# Side-chain replacements in a minibinder against Cyagr_0458

The target was the UPF0102 protein Cyagr_0458 from Cyanophyceae, and the binder was a helical miniprotein of 91 residues. All structures here were computed rather than measured, so read every effect on binding as a prediction.

Target sequence: MAPGPARCRSAAQRDGAWAEQRVLRLLRLRGWELLERNWRCRWGELDLIVRKPGRLLLVEVKGRRAGSLDGSGTAALRWQKRRRLARAWDCWLAAHPRWQRTPVEQVAALVPLPPARAPVRWVRLGD

Starting design: MRESDRRRLAELRRERDGADDLEAKFALVRELAELAARVGLEGPARRYDGERRRVAASVPENGDIDQWLEANARASRAFRELFRIVERRLA

Backbone model:
């Protein structure tokens, strides 16, 4: 069976990529440098890791359609993010020991998908 | 002021662990300040509710990550500091 280039990304995959690009642009405009994008290990995945001097920011990106219930999305992010992020972050740090002592903050970016034009909303993951 | 106040304090701590957005954090600081006032800590209650109001007034529209991070840090610090004061009072 030949690997086909015909397998297009799903609407959800396109929405996710678009949301990530919007978030990355906003981060770069504020001086954050990209270290990692869509990093995977056997236990999880990290969407964006960005840095400023002495700081790391771990950013999960979630695209949202107009009319979705905000509360349910936030609750689901909390549950999933704690488990998945903890394991994936440990993996990333093991592979990148240079950063093991740098403070990290973990956030999610809730990104309105077109045609919505609202600003990105930020929530804190973990403390 | 004894068992019910301690129960409320423990409840607020648990709610803090799950508060992800700034509005939830602001509500928790306000509720903790109300508890502080009920247990006789009116000075700290006014101080930290005042800090909450100043932080809330400083928050830009969503989208500015740096200002959001600063507001989040200030709200979190206000909760932790007031929590410690109330916890000591109720010990």

The starting design sat against the target's strands and nearby helices. On binder helix 4, I65 nestled among target L27, R30, L57 and W122, while W68 lay against target V107, W122, V123 and R124. Acidic binder residues formed salt bridges around them: D20 with target R78, D21 with target R121, D64 with target R30, and D66 with target K52. Each trial began from the best design so far and was compared with it.

1. With R16H, predicted binding to the target was essentially untouched. Neither arginine nor histidine held a steady target contact from this position on binder helix 1, which may explain the indifference. The starting design stayed in place.

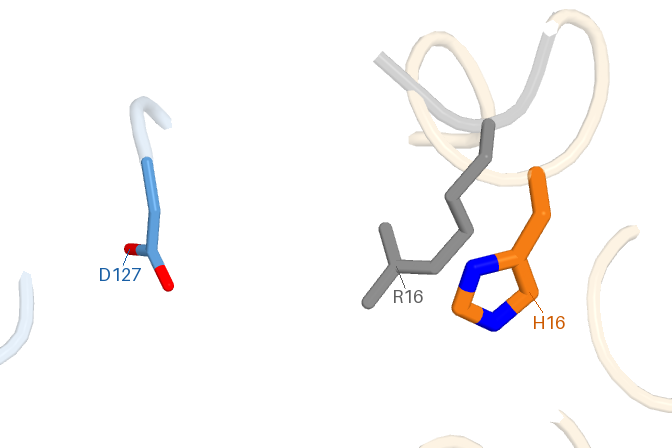
R16H is shown near target D127, with the old side chain in gray, the new one in orange and the target residue in blue. Each close-up shows one of several predicted models, with close polar atoms joined by dashes; only those that persist from model to model count as bonds in the text.

2. The modelled interface for W68F was better than that of the best design so far. Tryptophan on binder helix 4 had hydrogen-bonded to the backbone of target W122 and touched target V107. Phenylalanine gave up both contacts but still rested on target W122, V123 and R124. The losses do not explain the gain, though the smaller ring may have fitted the strand more comfortably. W68F was carried forward.

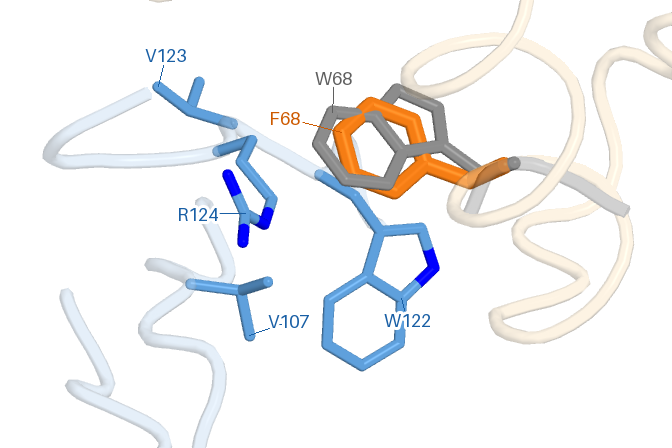
W68F is shown with target V107, W122, V123 and R124.

3. Swapping in D17S gave a stronger predicted binder. Neither aspartate nor serine made lasting contact with the target from this site on binder helix 1, so the contacts offer no explanation. The replacement was kept.

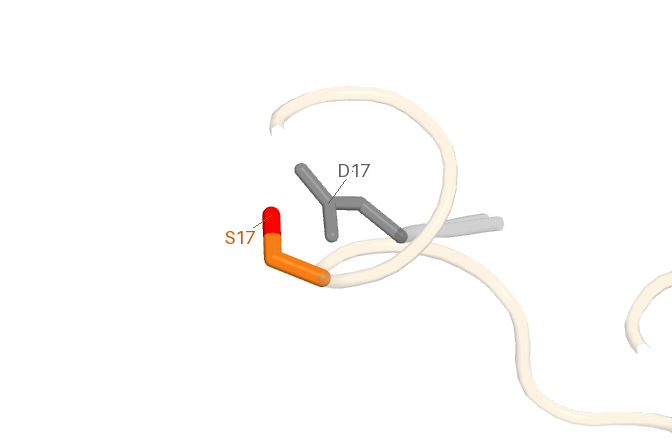
D17S is shown with no target residue close enough to draw.

4. Per the model, D20W/N72Q greatly impaired recognition of the target. Binder loop residue D20 had formed salt bridges with target R78 and R82, whereas tryptophan lay against target T74 and L125 and made a backbone hydrogen bond with target R124. On binder helix 4, Q72 still touched target R124 but lacked asparagine's hydrogen bond to target D127, and binder R16 lost its bond to that residue's backbone. Lost polar pairing was a plausible cause, but neither replacement could be blamed alone. Both were dropped.

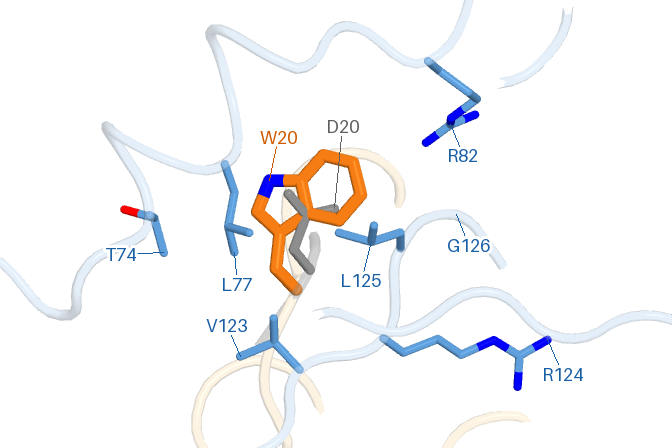
D20W is shown with nearby target residues, including T74, R82, R124 and L125.

5. For R16A, predicted binding was lower. In the best design so far, binder R16 now reached target D127, forming a salt bridge and a hydrogen bond to its backbone. Alanine made neither, and binder N72 also lost its bond to D127, although binder N62 gained contact with target P119. Once engaged, the long basic side chain appeared to be useful, and R16 stayed.

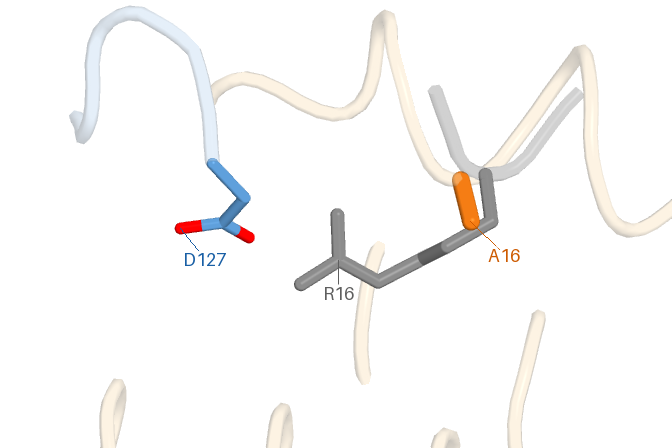
R16A is shown beside target D127.

6. With L69V, binding was predicted to be severely compromised. Leucine on binder helix 4 had rested against target W32 and L57. The valine variant could not be placed reliably on the target, so its contacts were unknown, but the shorter side chain may have failed to reach this hydrophobic patch. Leucine was retained.

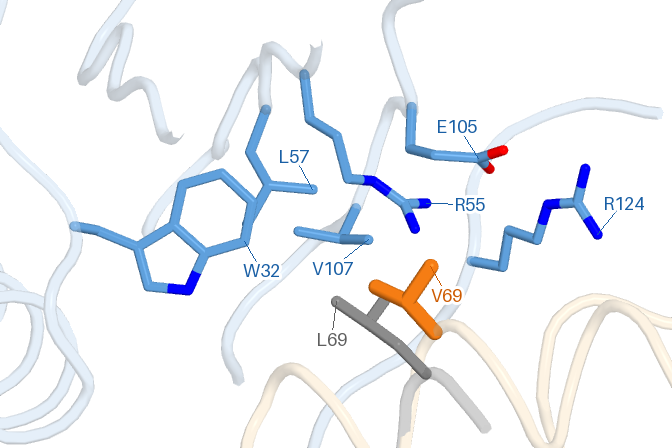
L69V is shown with target W32, R55, L57, E105, V107 and R124.

7. The computed interface for S76K was worse than that of the best design so far. Serine on binder helix 4 had hydrogen-bonded to target D127. Lysine merely leaned on that residue and brought its positive charge close to target R124, while binder K25 and N72 lost their polar links to D127. A long cation probably disturbed this cluster, and S76 stayed.

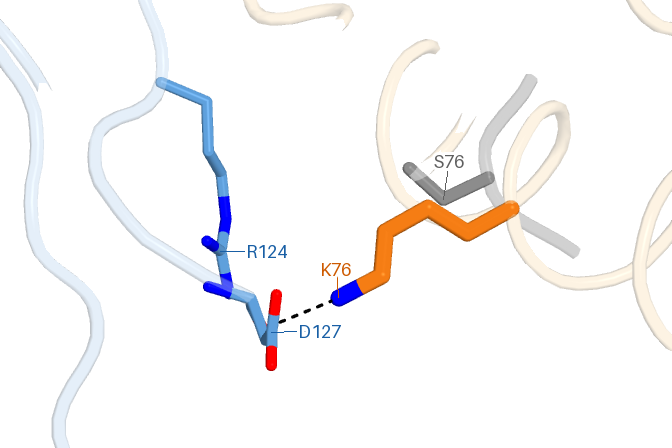
S76K is shown with target R124 and D127.

8. Swapping in G63P produced a binder expected to be stronger. Glycine in the binder loop before helix 4 had made a backbone hydrogen bond to target W122, which proline only grazed. Binder N62 gained contact with target P119, while binder R16 lost its hydrogen bond to the backbone of target D127 and binder D20 its salt bridge with target R78. These mixed changes do not explain the gain, although proline may have stiffened the loop in a useful shape. G63P was carried forward.

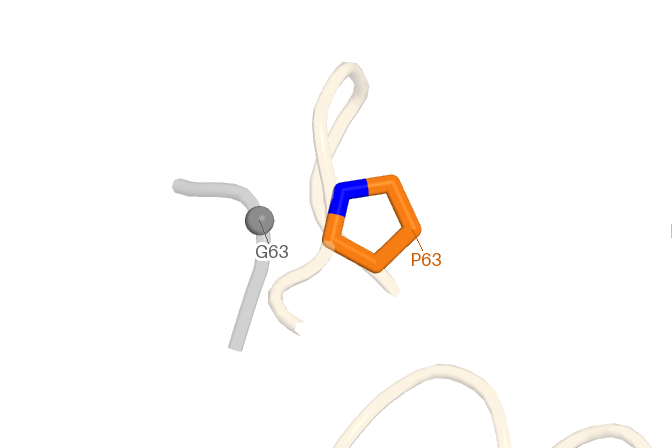
G63P is shown with the old binder laid onto the new pose and no target residue near enough to draw.

9. According to the model, L69F sharply impaired recognition. Phenylalanine kept leucine's contact with target L57 but left target W32, lying against target E105 and V107 instead. The flat ring seemed unable to sit where the branched leucine had, and it was set aside.

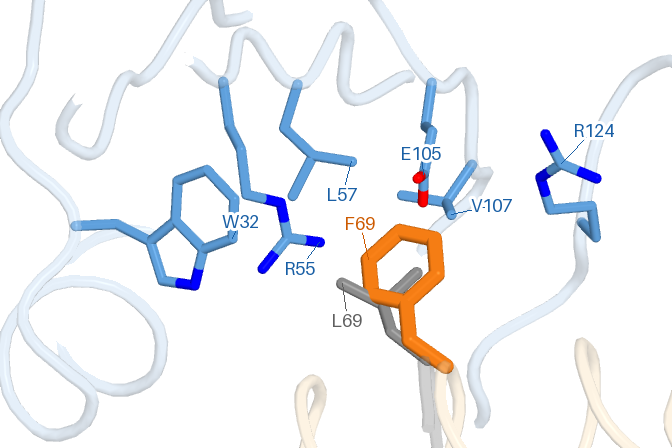
L69F is shown with target residues including W32, L57, E105 and V107.

10. For K25Y/P63V, computed binding was lower. Lysine on binder helix 2 had formed a salt bridge with target D127, whereas tyrosine only brushed target R124. In the binder loop, valine touched target W122 as lightly as proline had. The lost charge, a looser loop or both could have been responsible, and neither replacement was kept.

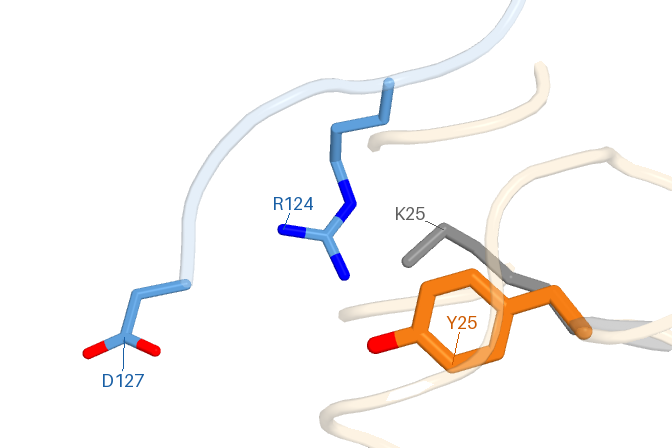
K25Y is shown with target R124 and D127.

11. With L69W, modelled binding was badly compromised. Tryptophan left both of leucine's partners, target W32 and L57, for target E105, V107 and R124. Binder I65 gained contact with target V107, and binder S76 lost its hydrogen bond to target D127. The large ring was apparently a poor fit for leucine's site, so L69 stayed.

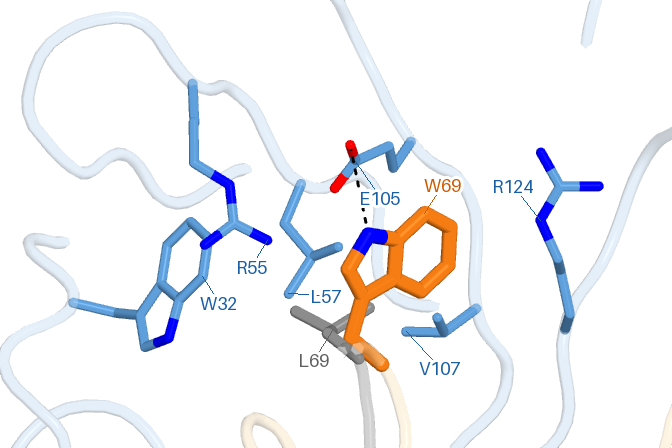
L69W is shown with target residues including W32, L57, E105, V107 and R124.

12. The predicted interface for L69Y was far worse than that of the best design so far. Tyrosine lay against target R55 and E105 and hydrogen-bonded to the latter. Binder D20 also regained its salt bridge with target R78, and binder I65 reached target V107. These additions seemingly could not make up for leaving target W32 and L57, and the replacement was dropped.

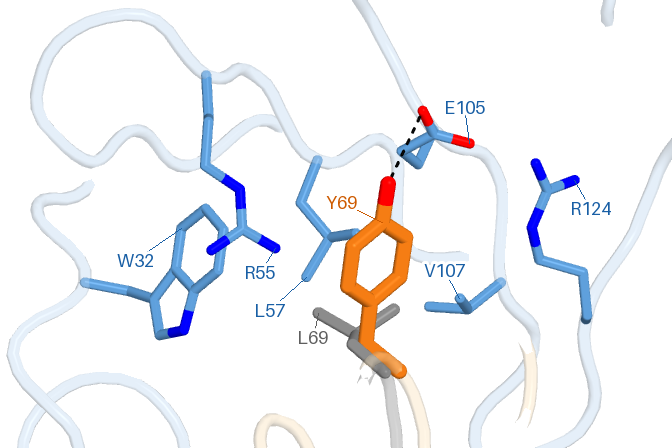
L69Y is shown with target residues including W32, R55, L57 and E105.

13. Swapping in K25R left predicted binding much like that of the best design so far. Arginine gave up lysine's salt bridge with target D127 and settled against target R124 despite their like charges. Binder S76 lost its hydrogen bond to D127 as well, suggesting that neither link was essential. With no clear gain, K25 remained.

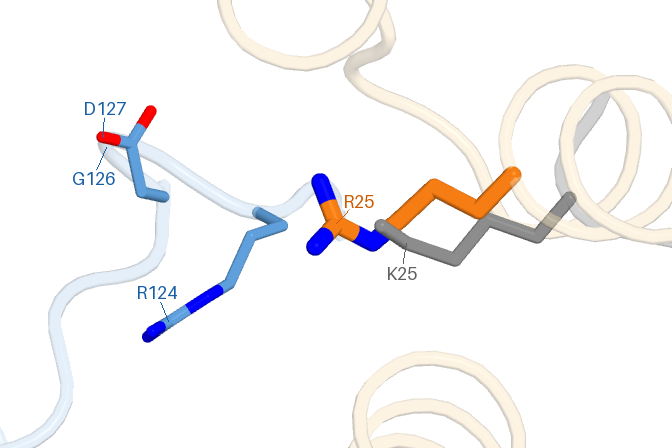
K25R is shown with target R124, G126 and D127.

14. Per the model, L69V, now in the binder carrying P63, greatly impaired recognition. Valine touched target E105 in place of W32 and L57, while binder F68 picked up target V107. This supported the idea that valine was too short for the hydrophobic patch, and leucine was kept.

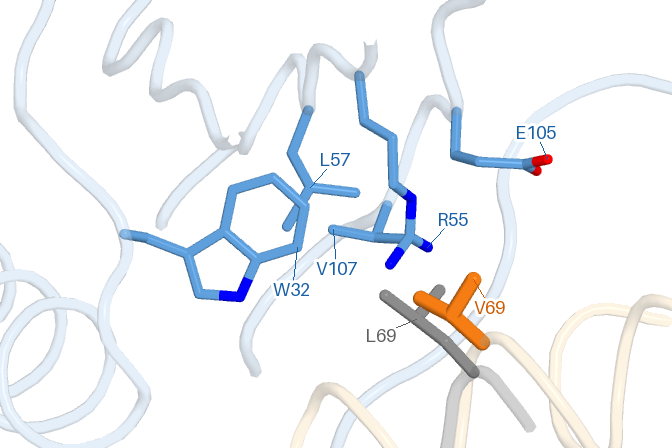
L69V is shown with target W32, R55, L57, E105 and V107.

15. For D21W/N62F, predicted binding was higher. In one binder loop, W21 traded aspartate's salt bridge with target R121 for packing against target L110, R121 and V123. In another, F62 kept the contact with target P119 and added R121. Binder K25 gained a hydrogen bond to the backbone of target R124 as binder D20 lost one. The rings probably covered nonpolar surface, including the hydrocarbon stem of target R121, though their separate contributions were unknown. Both were carried forward.

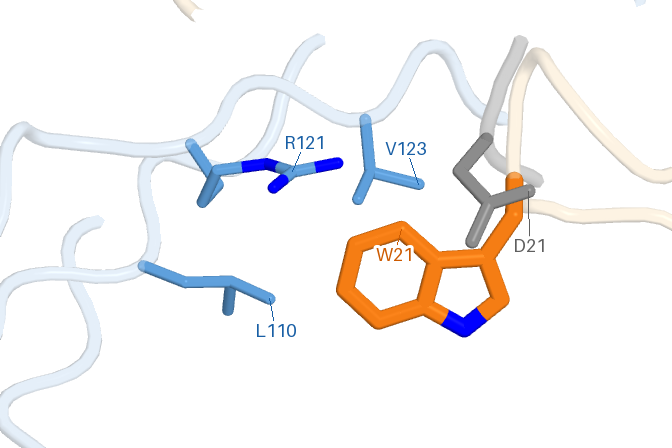
D21W is shown with target L110, R121 and V123.

16. With F68Q, binding was expected to be heavily compromised. Glutamine touched target W122 and hydrogen-bonded to its backbone, but lost the ring's contacts with target V123 and R124. The binder shifted and made some new contacts, while its D20 parted from target R82 and V123 and its W21 from target L110. A hydrogen bond seemed a poor substitute for an aromatic face on this strand, and F68 stayed.

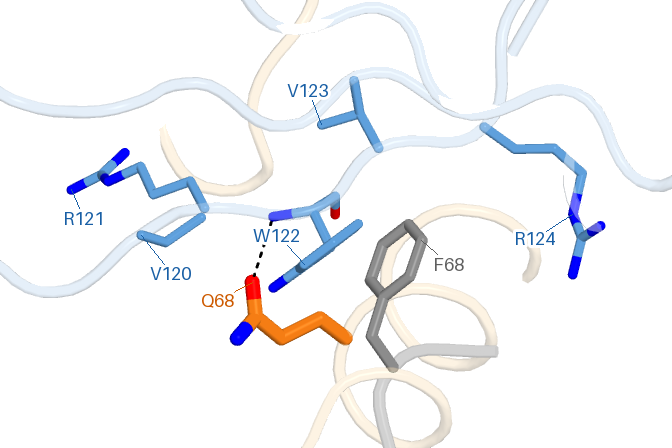
F68Q is shown with target V120, R121, W122, V123 and R124.

17. The modelled interface for D66N was about equal to that of the best design so far. Aspartate on binder helix 4 had formed salt bridges with target R30 and K52 and a hydrogen bond to target W32. Asparagine hydrogen-bonded to all three, reaching R30 through its backbone, so neutral polar contacts appeared sufficient. D66 was retained.

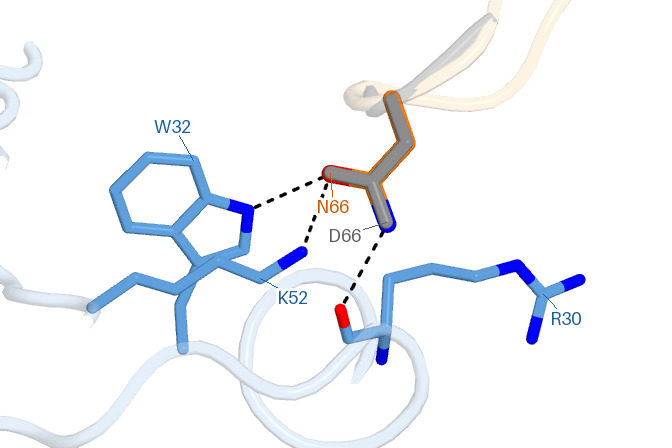
D66N is shown with target R30, W32 and K52.

18. Swapping L69V into the design carrying W21 and F62 gave a weaker predicted binder. Where leucine had packed against target W32 and L57, valine only skimmed target R55, L57 and E105. Binder K25 also lost its bond to the backbone of target R124. The penalty was smaller than in the earlier valine trials but again suggested insufficient reach, and L69 stayed.

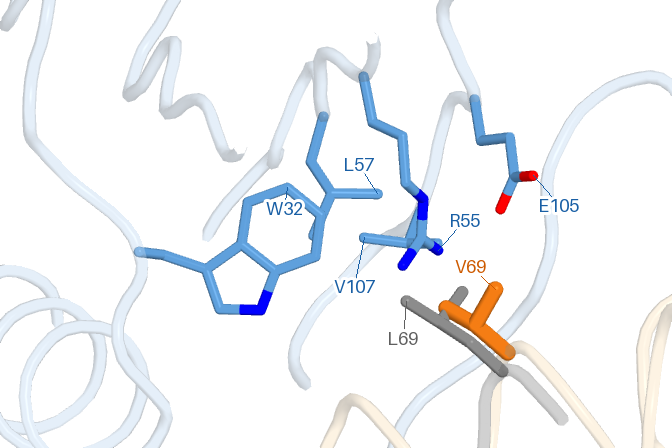
L69V is shown near target W32, R55, L57, E105 and V107.

The best design overall came from trial 15 and carried D17S/D21W/N62F/G63P/W68F. Its interface was modelled with confidence, and it was predicted to bind far better than the start.

Final design: MRESDRRRLAELRRERSGADWLEAKFALVRELAELAARVGLEGPARRYDGERRRVAASVPEFPDIDQFLEANARASRAFRELFRIVERRLA

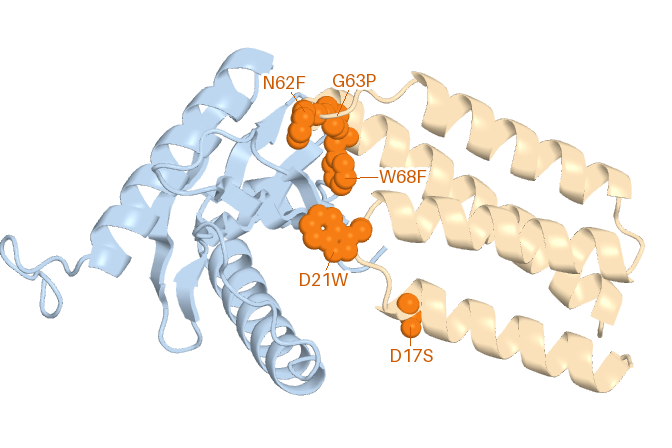
The whole final complex is shown with the target in pale blue, the binder in pale orange and the side chains that differ from the start as orange spheres.

Against this target, the predictions favored a closely fitted hydrophobic center on binder helix 4. Leucine at 69 suited target W32 and L57, and phenylalanine at 68 suited the target strand from W122 to R124. Binder I65 packed alongside them but was never varied. In the binder loops, the predictions favored aromatic residues at 21 and 62, tested only together, around target R121. They also preferred proline at 63, whose backbone bonded to target W122 in the final complex, and serine at 17, for no reason evident in the contacts.

Around that center, the favored design kept polar partners: binder R16, K25, N72 and S76 near target D127, binder D20 at target R82, and binder D64 at target R30. Binder position 66 accepted aspartate or asparagine, and position 25 lysine or arginine. The predictions argued against valine or aromatic rings at 69, glutamine at 68, alanine at 16, lysine at 76, and the pairs D20W/N72Q and K25Y/P63V.